Biochemist: The target is a LysR substrate-binding domain-containing protein from Citrobacter sp.

Target sequence: MLISYSPLHNQNLTVRKVKRVWMDVFATPEFSKRHPFTTPEELALYPFILLSSMTDYSYNNVLGFIHVEAAEIEIVTVSGELSFDNIYTAINCCRNGMGYLLTSQLLLKNTMGIISTLPSEWEGFIDCYIIYRNRKNLPLCVQRLLDYIIELMTEGWRPNK

Starting minibinder: SDEDVYNILKFFSQNFTLEMFREHARSLSIPELKQLLVLAKRAGEYEFRDEIRIIEEVIEEKS

Here is the predicted structure of the unmutated complex.
């Protein structure tokens, strides 16, 4: 059983979305001026600082955005030459003006030198998933424990607590 | 499989408290608790010794 921010698709695995985490796009003011955008789709034109997925590498460059009023979802495939498996290294890279970065607004609220760049009509997100093998092959008492885990995670679990 | 049972028990032990495990155990029937006890011992009698003790205590409470 795994907690993942990207869905794995494997015929022996069950994937269940448990939470959506709201994100923003950050850059230095100088980088943002050189790489202006008004829609998330335009981010595909510019360098992005990539985060490696714990489970599936493809998810670190496929980003989700919701238009707040229209409730329309845009999926944007971004690119970049820099990829990290550590969010703090990625933030430092962003602070050095090396690209756009999607991450939690809470992580960067007090970080000097980078700004929120996503237009107010858009919100970025990632979905958190719980991934396990087919539950039908589990004893009933274990299925109940799994259901309890899912309930707990849906109600308030935070991945970086 | 036994690997799946181990992984689920291990995930719970790493991310939630023993009191939360006890609360879950109290929601189970005695047959379910006895089955979980066997599976927990098979998965790791020493590693899950605290969970095993809780299951045994809850069985006694309900008896």
């Amino acid at each position: 059983m795994l907690i993942s921010y990207s869905p794995l698709h494997n015929q022996n695995l069950t994937v269940r979305k448990v939470k959506r985490v709201w994100m923003d796009v950050f850059a230095t003011p100088e980088f943002s001026k050189r790489h202006p955008f008004t829609t998330p789709e335009e981010l595909a034109l510019y360098p992005f600082i990539l985060l490696s997925s714990m489970t599936d590498y493809s998810y670190n460059n496929v980003l989700g955005f919701i238009h707040v009023e229209a409730a329309e979802i845009e999926i944007v495939t971004v690119s970049g030459e820099l990829s990290f498996d550590n969010i703090y290294t990625a933030i430092n890279c962003c602070r050095n003006g090396m690209g756009y970065l999607l991450t939690s607004q809470l992580l960067l609220k007090n970080t000097m030198g980078i700004i929120s760049t996503l237009p107010s009509e858009w919100e970025g997100f990632i979905d958190c998933y719980i991934i396990y093998r087919n539950r039908k092959n589990l004893p009933l008492c274990v299925q109940r424990l799994l259901d309890y885990i899912i309930e707990l995670m849906t109600e308030g679990w935070r991945p970086n607590k | 499989s036994d690997e799946d049972v181990y992984n689920i028990l291990k995930f719970f032990s790493q991310n939630f408290t023993l009191e939360m495990f006890r609360e879950h155990a109290r929601s189970l029937s005695i047959p379910e608790l006895k089955q979980l006890l066997v599976l927990a011992k098979r998965a790791g009698e020493y590693e899950f010794r605290d969970e095993i003790r809780i299951i045994e205590e809850v069985i006694e409470e309900k008896s």

Structural biologist: Every structure and binding effect here is computed, not measured.

Biochemist: Binder Phe11 rests against target Met1, Ile3, Ile149 and Met153, and Met20 against target Leu152. Do p.Phe11Tyr and p.Met20Leu improve predicted binding?

Structural biologist: No, it stays roughly where it was, so the start remains the working design. Tyr11 keeps target Ile3 and Ile149, and Leu20 covers Leu152, so similar side chains seem to do similar jobs.

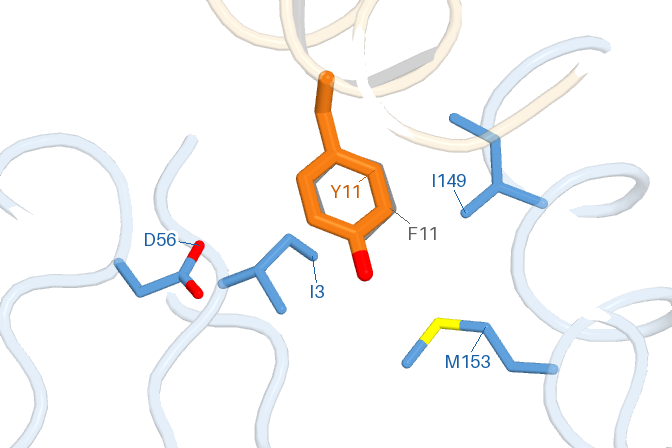
The p.Phe11Tyr swap near target Ile3, Ile149 and Met153, old binder overlaid on the new pose, with the old side chain gray, the new orange and target residues blue. Each close-up shows one of several predicted models, with close polar atoms joined by dashes; the discussion ignores those that don't recur across predictions.

Biochemist: Met20 also hydrogen-bonds to target Tyr148 through backbone, and Leu36 touches target Cys141. True or false: p.Met20Tyr with p.Leu36Trp is predicted to bind less tightly.

Structural biologist: False; it is roughly equal, and neither swap stays. Tyr20 trades that bond for one to target Trp157, and Trp36 reaches Val142 and Leu145. Both sites apparently accept bulk without rewarding it.

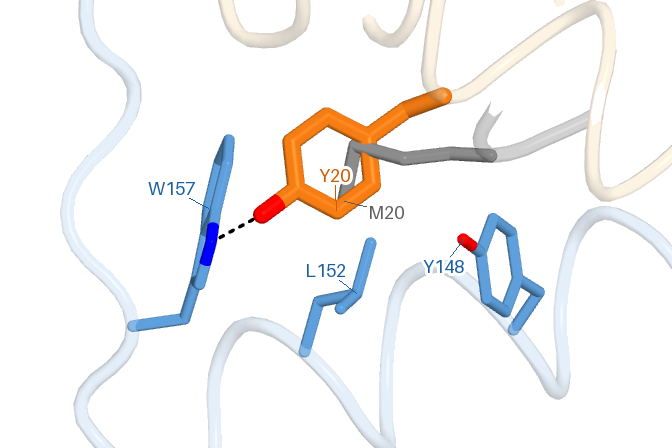
The p.Met20Tyr swap beside target Tyr148, Leu152 and Trp157.

Biochemist: Ser1 grazes target Arg133 and Asn137, and Glu3 forms a salt bridge with Arg133. Does the p.Ser1Pro, p.Glu3Arg mutant hold on more tightly?

Structural biologist: Seemingly not; its predicted grip is similar, so the working design stands. Pro1 has no lasting contact, and Arg3 pairs with target Asp56, perhaps just replacing one salt bridge with another.

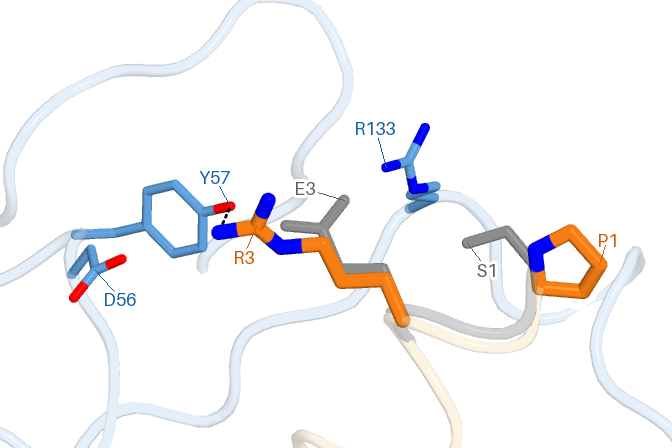
The p.Glu3Arg and p.Ser1Pro swaps near target Asp56, Tyr57 and Arg133, old binder overlaid on the new pose.

Biochemist: Phe16 lies against target Ile149, Leu152 and Trp157, and Leu36 against Cys141. How would a binder carrying p.Phe16Tyr and p.Leu36Glu fare?

Structural biologist: Likely far worse, and it is dropped. The prediction cannot place it reliably, so its contacts are unknown. Burying a hydroxyl or a charge against nonpolar surface could be costly, but either swap might be responsible.

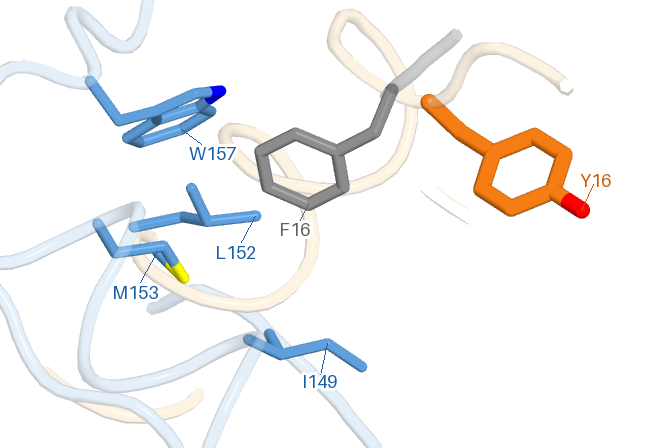
The p.Phe16Tyr swap near target Ile149, Leu152 and Trp157, mutant overlaid on the earlier pose.

Biochemist: Asn15, on helix 1, brushes target Trp157; Phe11 and Met20 have their original contacts. Which way does predicted binding move with p.Phe11Leu, p.Asn15Ser and p.Met20Arg?

Structural biologist: It stays flat, and nothing is kept. Leu11 retains phenylalanine's partners, Ser15 skims target Met153, and Arg20 still covers Leu152. The hydrophobic packing survives, which may explain it.

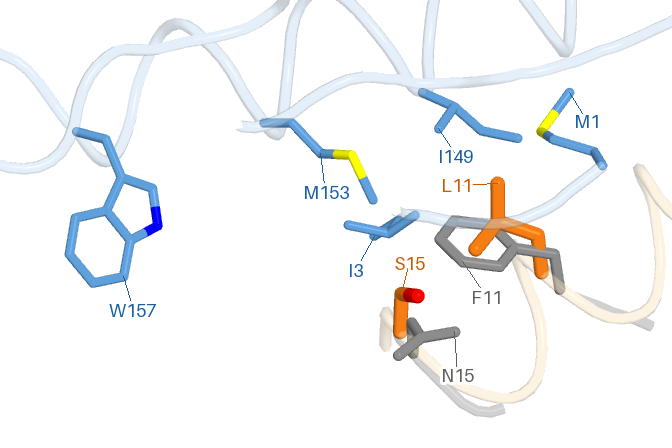
The p.Phe11Leu and p.Asn15Ser swaps near target Ile3, Ile149, Met153 and Trp157.

Biochemist: His24, on helix 2, sits against target Arg144, Leu145 and Tyr148, while Asn15 hardly reaches Trp157. Predict how p.Asn15Phe with p.His24Phe shifts affinity.

Structural biologist: Upward; predicted affinity rises, and this becomes the working design. Phe24 keeps histidine's partners, while Phe15 nestles among target Val21, Met23, Tyr59, Ile126 and Cys128. Filling that hydrophobic pocket is a plausible cause, though the swaps come together and binder Tyr6 and Lys10 also gain contacts.

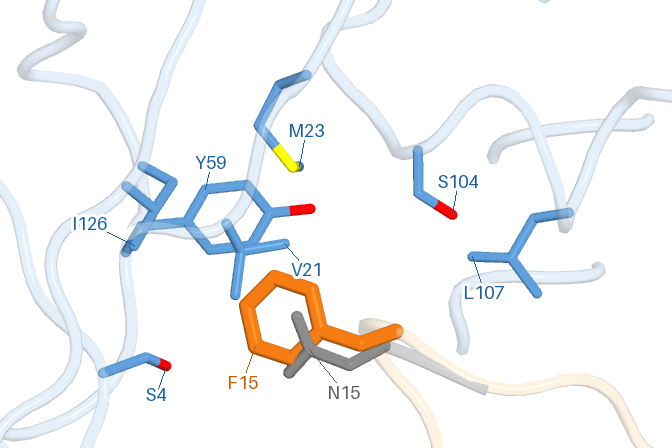
The p.Asn15Phe swap near target Val21, Met23, Tyr59 and Ile126, old binder overlaid on the new pose.

Biochemist: Ser13 lightly touches target Ile87, Tyr88 and Leu107; Gln14 skims Ser58, Tyr59, Thr103 and Leu107; Met20 covers Leu152. Do p.Ser13Leu, p.Gln14Phe and p.Met20Leu improve predicted binding?

Structural biologist: No, they worsen it and are discarded. Phe14 meets target Ile3 and Leu51, Leu13 gains little, and Leu20 matches methionine. Binder Tyr6 and Lys10 lose their recently gained contacts, so the added bulk may unsettle helix 1.

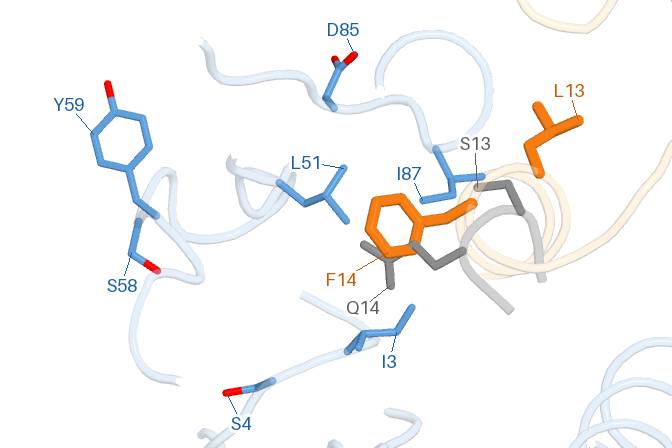
The p.Gln14Phe and p.Ser13Leu swaps near target Ile3, Leu51 and Ile87.

Biochemist: Lys10 hydrogen-bonds to the backbone of target Ser52 and Asp85, and Leu39 touches Pro139. True or false: p.Lys10Trp with p.Leu39Val is predicted to bind less tightly.

Structural biologist: False; it is predicted to bind more tightly and becomes the working design. Trp10 lies along target Leu51, Ser52 and Ser53 while keeping the Asp85 bond, and Val39 still touches Pro139. An indole offers both a broad face and a hydrogen-bond donor, which may help, though neither swap appears alone.

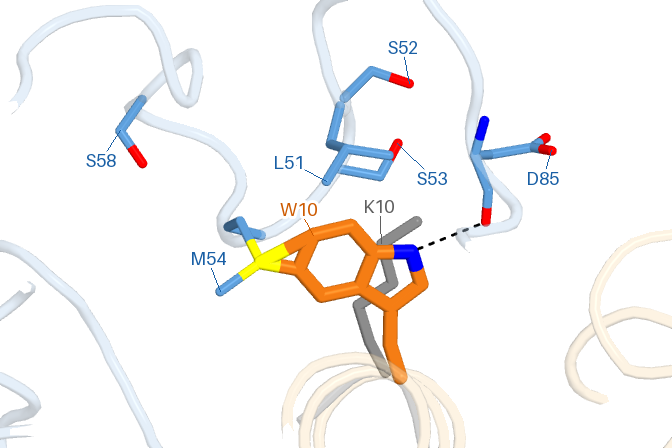
The p.Lys10Trp swap beside target Leu51, Ser52, Ser53 and Asp85.

Biochemist: Gln14 now grazes target Leu51, Ile87 and Leu107, and Phe15 fills the pocket around Val21. Does the p.Gln14His, p.Phe15Val mutant hold on more tightly?

Structural biologist: Seemingly not; its predicted grip loosens, so it is set aside. His14 contacts target Leu51 and Ile87, but Val15 packs only against Val21, and binder Trp10 loses its Asp85 bond. Valine is probably too small for the pocket.

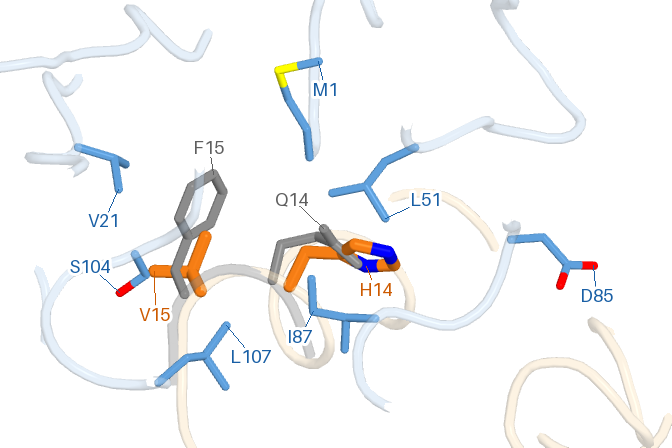
The p.Phe15Val and p.Gln14His swaps near target Val21, Leu51 and Ile87.

Biochemist: Phe11 contacts target Ile3, Cys128, Ile149 and Met153; Glu32 pairs with Arg144; Val39 touches Pro139. How would p.Phe11Val, p.Glu32Tyr and p.Val39Leu fare?

Structural biologist: Likely worse than the working design, which stays. Val11 scarcely reaches target Ile149 and Met153, Tyr32 trades the salt bridge for packing against Leu140, Cys141 and Arg144, and Leu39 keeps Pro139. Lost packing at 11 or the lost charge pair could explain it.

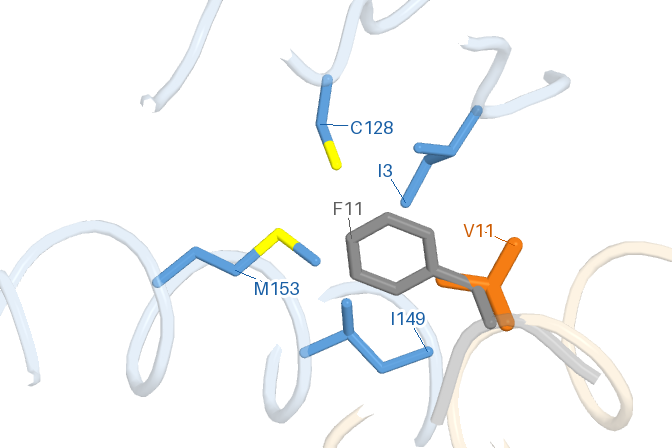
The p.Phe11Val swap near target Ile3, Cys128, Ile149 and Met153.

Biochemist: Val5 touches target Val142, Ser13 brushes Ile87, Tyr88 and Leu107, and Leu36 meets Cys141. Which way does predicted binding move with p.Val5Leu, p.Ser13Ala and p.Leu36Met?

Structural biologist: Downward, so none is kept. Each replacement has the same partners, leaving no clear explanation, although binder Asp4 loses its salt bridge to target Arg133.

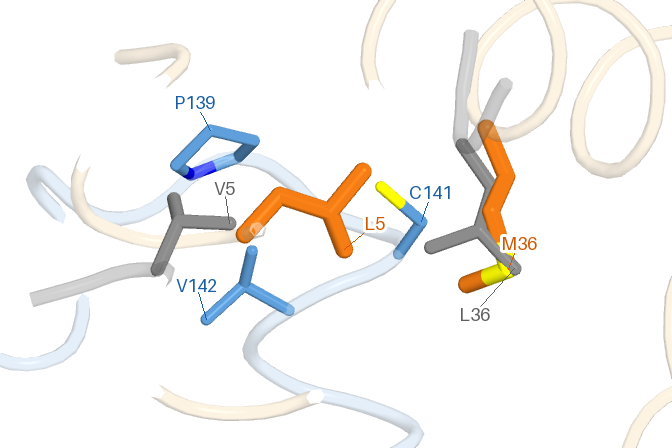
The p.Val5Leu and p.Leu36Met swaps near target Pro139, Cys141 and Val142.

Biochemist: Asp4 pairs with target Arg133, and Leu18 leans on target Tyr88 with a backbone hydrogen bond. Predict how p.Asp4Asn with p.Leu18Val shifts affinity.

Structural biologist: Downward; predicted affinity drops, and the working design stands. Neutral Asn4 cannot form the salt bridge and only skims target Met1 and Leu138. Val18 keeps Tyr88 but loses the hydrogen bond. Either loss might matter.

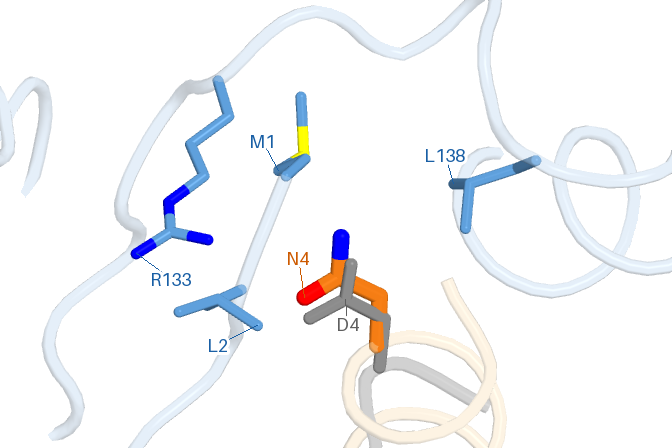
The p.Asp4Asn swap near target Met1, Arg133 and Leu138.

Biochemist: Phe15 sits among target Tyr5, Val21, Met23, Ile126 and Cys128, and Arg49, on helix 4, hydrogen-bonds to Thr89. Do p.Phe15Tyr and p.Arg49Glu improve predicted binding?

Structural biologist: No, they make it much worse and are dropped. The binder shifts, Tyr15 hydrogen-bonds to target Tyr5 but leaves Ile126, and Glu49 finds no stable partner. The pocket may fit a hydroxyl poorly, though the charge reversal could also contribute.

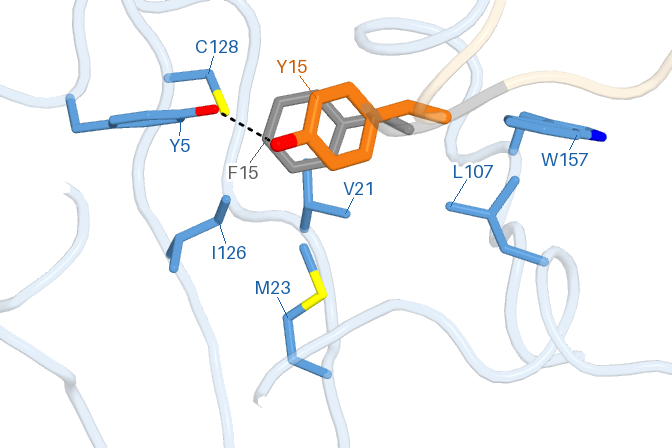
The p.Phe15Tyr swap near target Tyr5, Val21, Met23 and Ile126.

Biochemist: Phe11 rests on target Ile3, Cys128, Ile149 and Met153, and loop residue Thr17 on Leu106. True or false: p.Phe11Met with p.Thr17Met is predicted to bind less tightly.

Structural biologist: True, by a wide margin, so neither stays. Met11 gains target Met1 but loses Cys128 and Met153, while Met17 touches Leu106 and Lys109. Methionine may fill the site at 11 less well, but these modest changes hardly explain so large a drop.

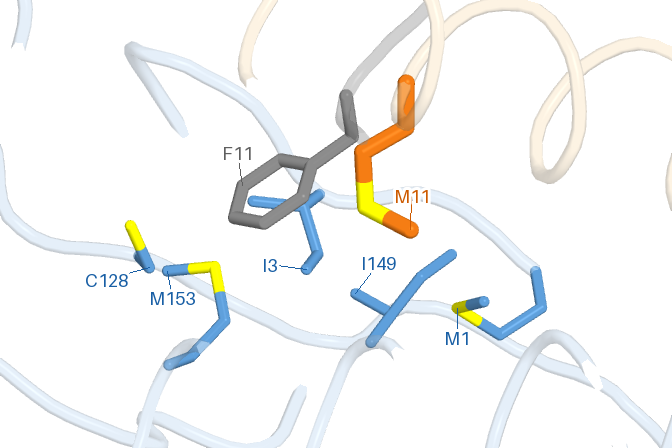
The p.Phe11Met swap near target Met1, Ile3, Cys128 and Met153.

Biochemist: Leu9 contacts target Leu145, Gln14 grazes Leu51, Ile87 and Leu107, and Glu47 sits against the like-charged Asp85, with a backbone bond to Asn86. Does the p.Leu9Asn, p.Gln14Arg, p.Glu47Arg mutant hold on more tightly?

Structural biologist: Seemingly not; its predicted grip is far weaker, and it is discarded. No dependable bound arrangement emerges. Polar groups at 9 and 14 would face hydrophobic surface, perhaps outweighing any charge relief at 47.

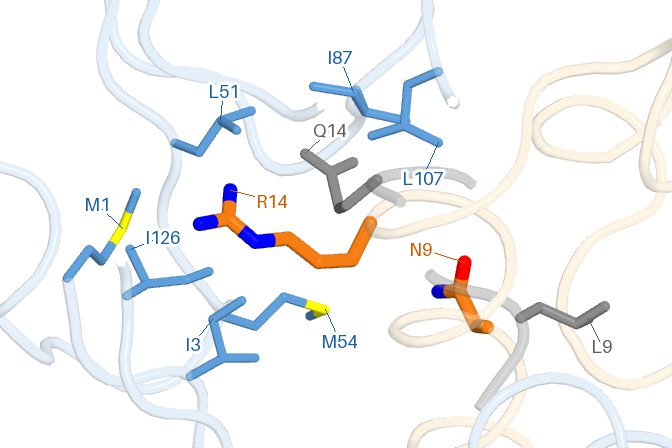
The p.Gln14Arg and p.Leu9Asn swaps near target Leu51, Ile87 and Leu107.

Biochemist: Gln35 lies on target Pro139 and Cys141, Glu47 beside Asp85, and Arg49 bonds to Thr89. How would p.Gln35Glu, p.Glu47Ala and p.Arg49Ile fare?

Structural biologist: Likely better, and this becomes the working design. Glu35 keeps its partners, Ile49 brushes target Asn86, and Ala47 retains the Asn86 backbone bond. Binder Tyr6 and Trp10 gain contacts with target Asp85. Removing the repulsion there may help, although no swap is isolated.

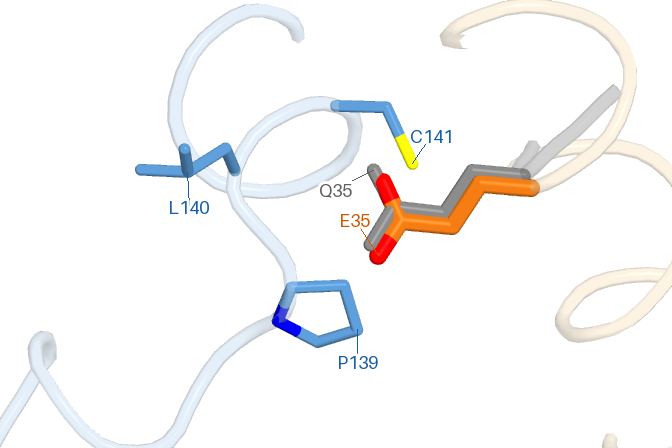
The p.Gln35Glu swap beside target Pro139, Leu140 and Cys141.

Biochemist: Gln14 lightly touches target Leu51, Asp85, Ile87, Thr103 and Leu107, and Ala47 bonds to Asn86. Which way does predicted binding move with p.Gln14Met and p.Ala47Asn?

Structural biologist: It stays level, so the working design is unchanged. Met14 settles against target Leu51, Asn86 and Ile87, and Asn47 hydrogen-bonds to Asp85. Both are uncharged and Met14 is flexible, which may be why they are tolerated.

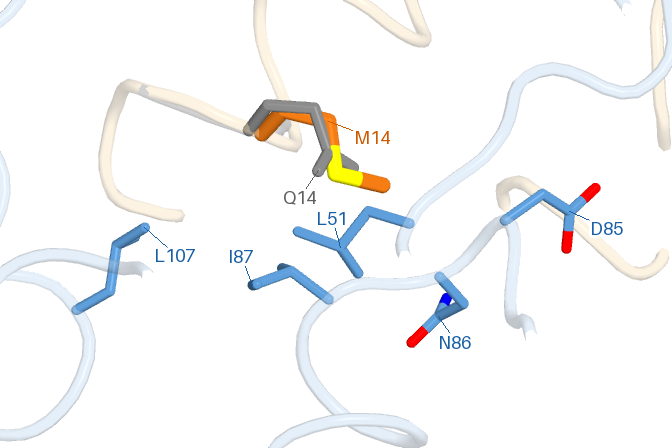
The p.Gln14Met swap near target Leu51, Asn86 and Ile87.

Biochemist: Gln14 has those same light contacts, and Ile49 skims target Asn86. Predict how p.Gln14Glu with p.Ile49Val shifts affinity.

Structural biologist: Sharply downward in the prediction, so both are dropped. Glu14 grazes target Tyr5, Leu51, Ile87 and Leu107, Val49 has no lasting contact, and binder Tyr6 loses its bond to target Met54. A charge amid nonpolar residues and near Asp85 is the likelier, though unproven, cause.

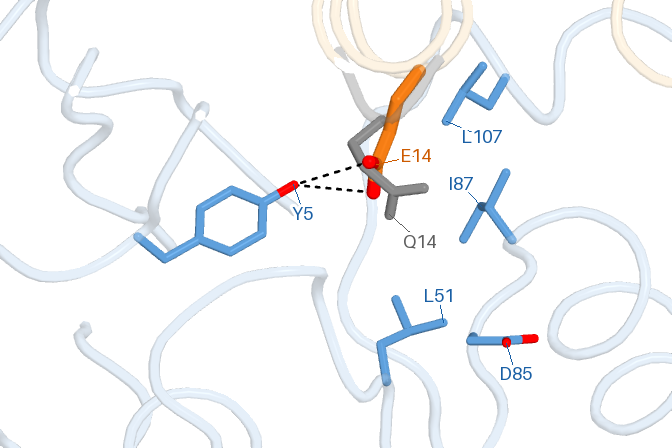
The p.Gln14Glu swap near target Leu51, Asp85, Ile87 and Leu107.

Biochemist: Which design is best overall, and what does this target want?

Structural biologist: The working design, carrying p.Lys10Trp, p.Asn15Phe, p.His24Phe, p.Gln35Glu, p.Leu39Val, p.Glu47Ala and p.Arg49Ile. It is predicted to bind far better than the start, with a confidently modelled interface.

Final sequence: SDEDVYNILWFFSQFFTLEMFREFARSLSIPELKELLVVAKRAGEYAFIDEIRIIEEVIEEKS

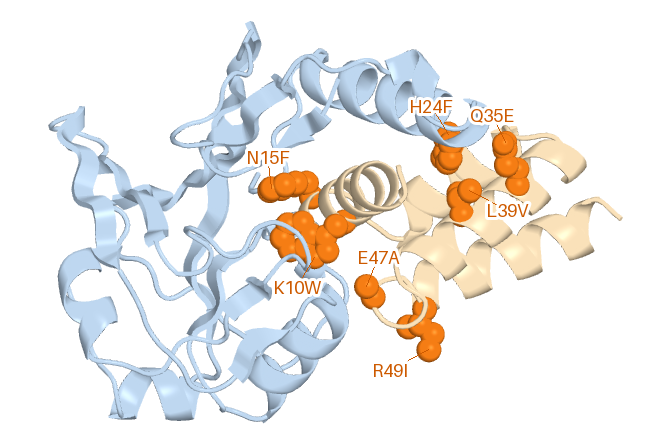
The final complex, target pale blue and binder pale orange, with side chains that differ from the start as orange spheres.

Structural biologist: The predictions favor an aromatic face on helix 1 and the following loop. Binder Trp10 lies along target Leu51 to Ser53 and bonds to Asp85, Phe15 fills the Val21 pocket, and Phe11, Phe12 and Phe16 surround Ile149. Binder Ile8, Leu9 and Phe24 add hydrophobic cover over target Leu145, while Tyr6 bonds to target Met54 and Asp85, and Glu32 pairs with Arg144.

They favor uncharged residues at binder positions 14 and 47, with glutamine or methionine at 14, whereas position 20 accepts varied side chains. They argue against valine at 11 or 15, methionine at 11, tyrosine at 15 or 16, and polar groups at 9 or 36. Every mutant combines swaps, so these individual preferences remain inferences.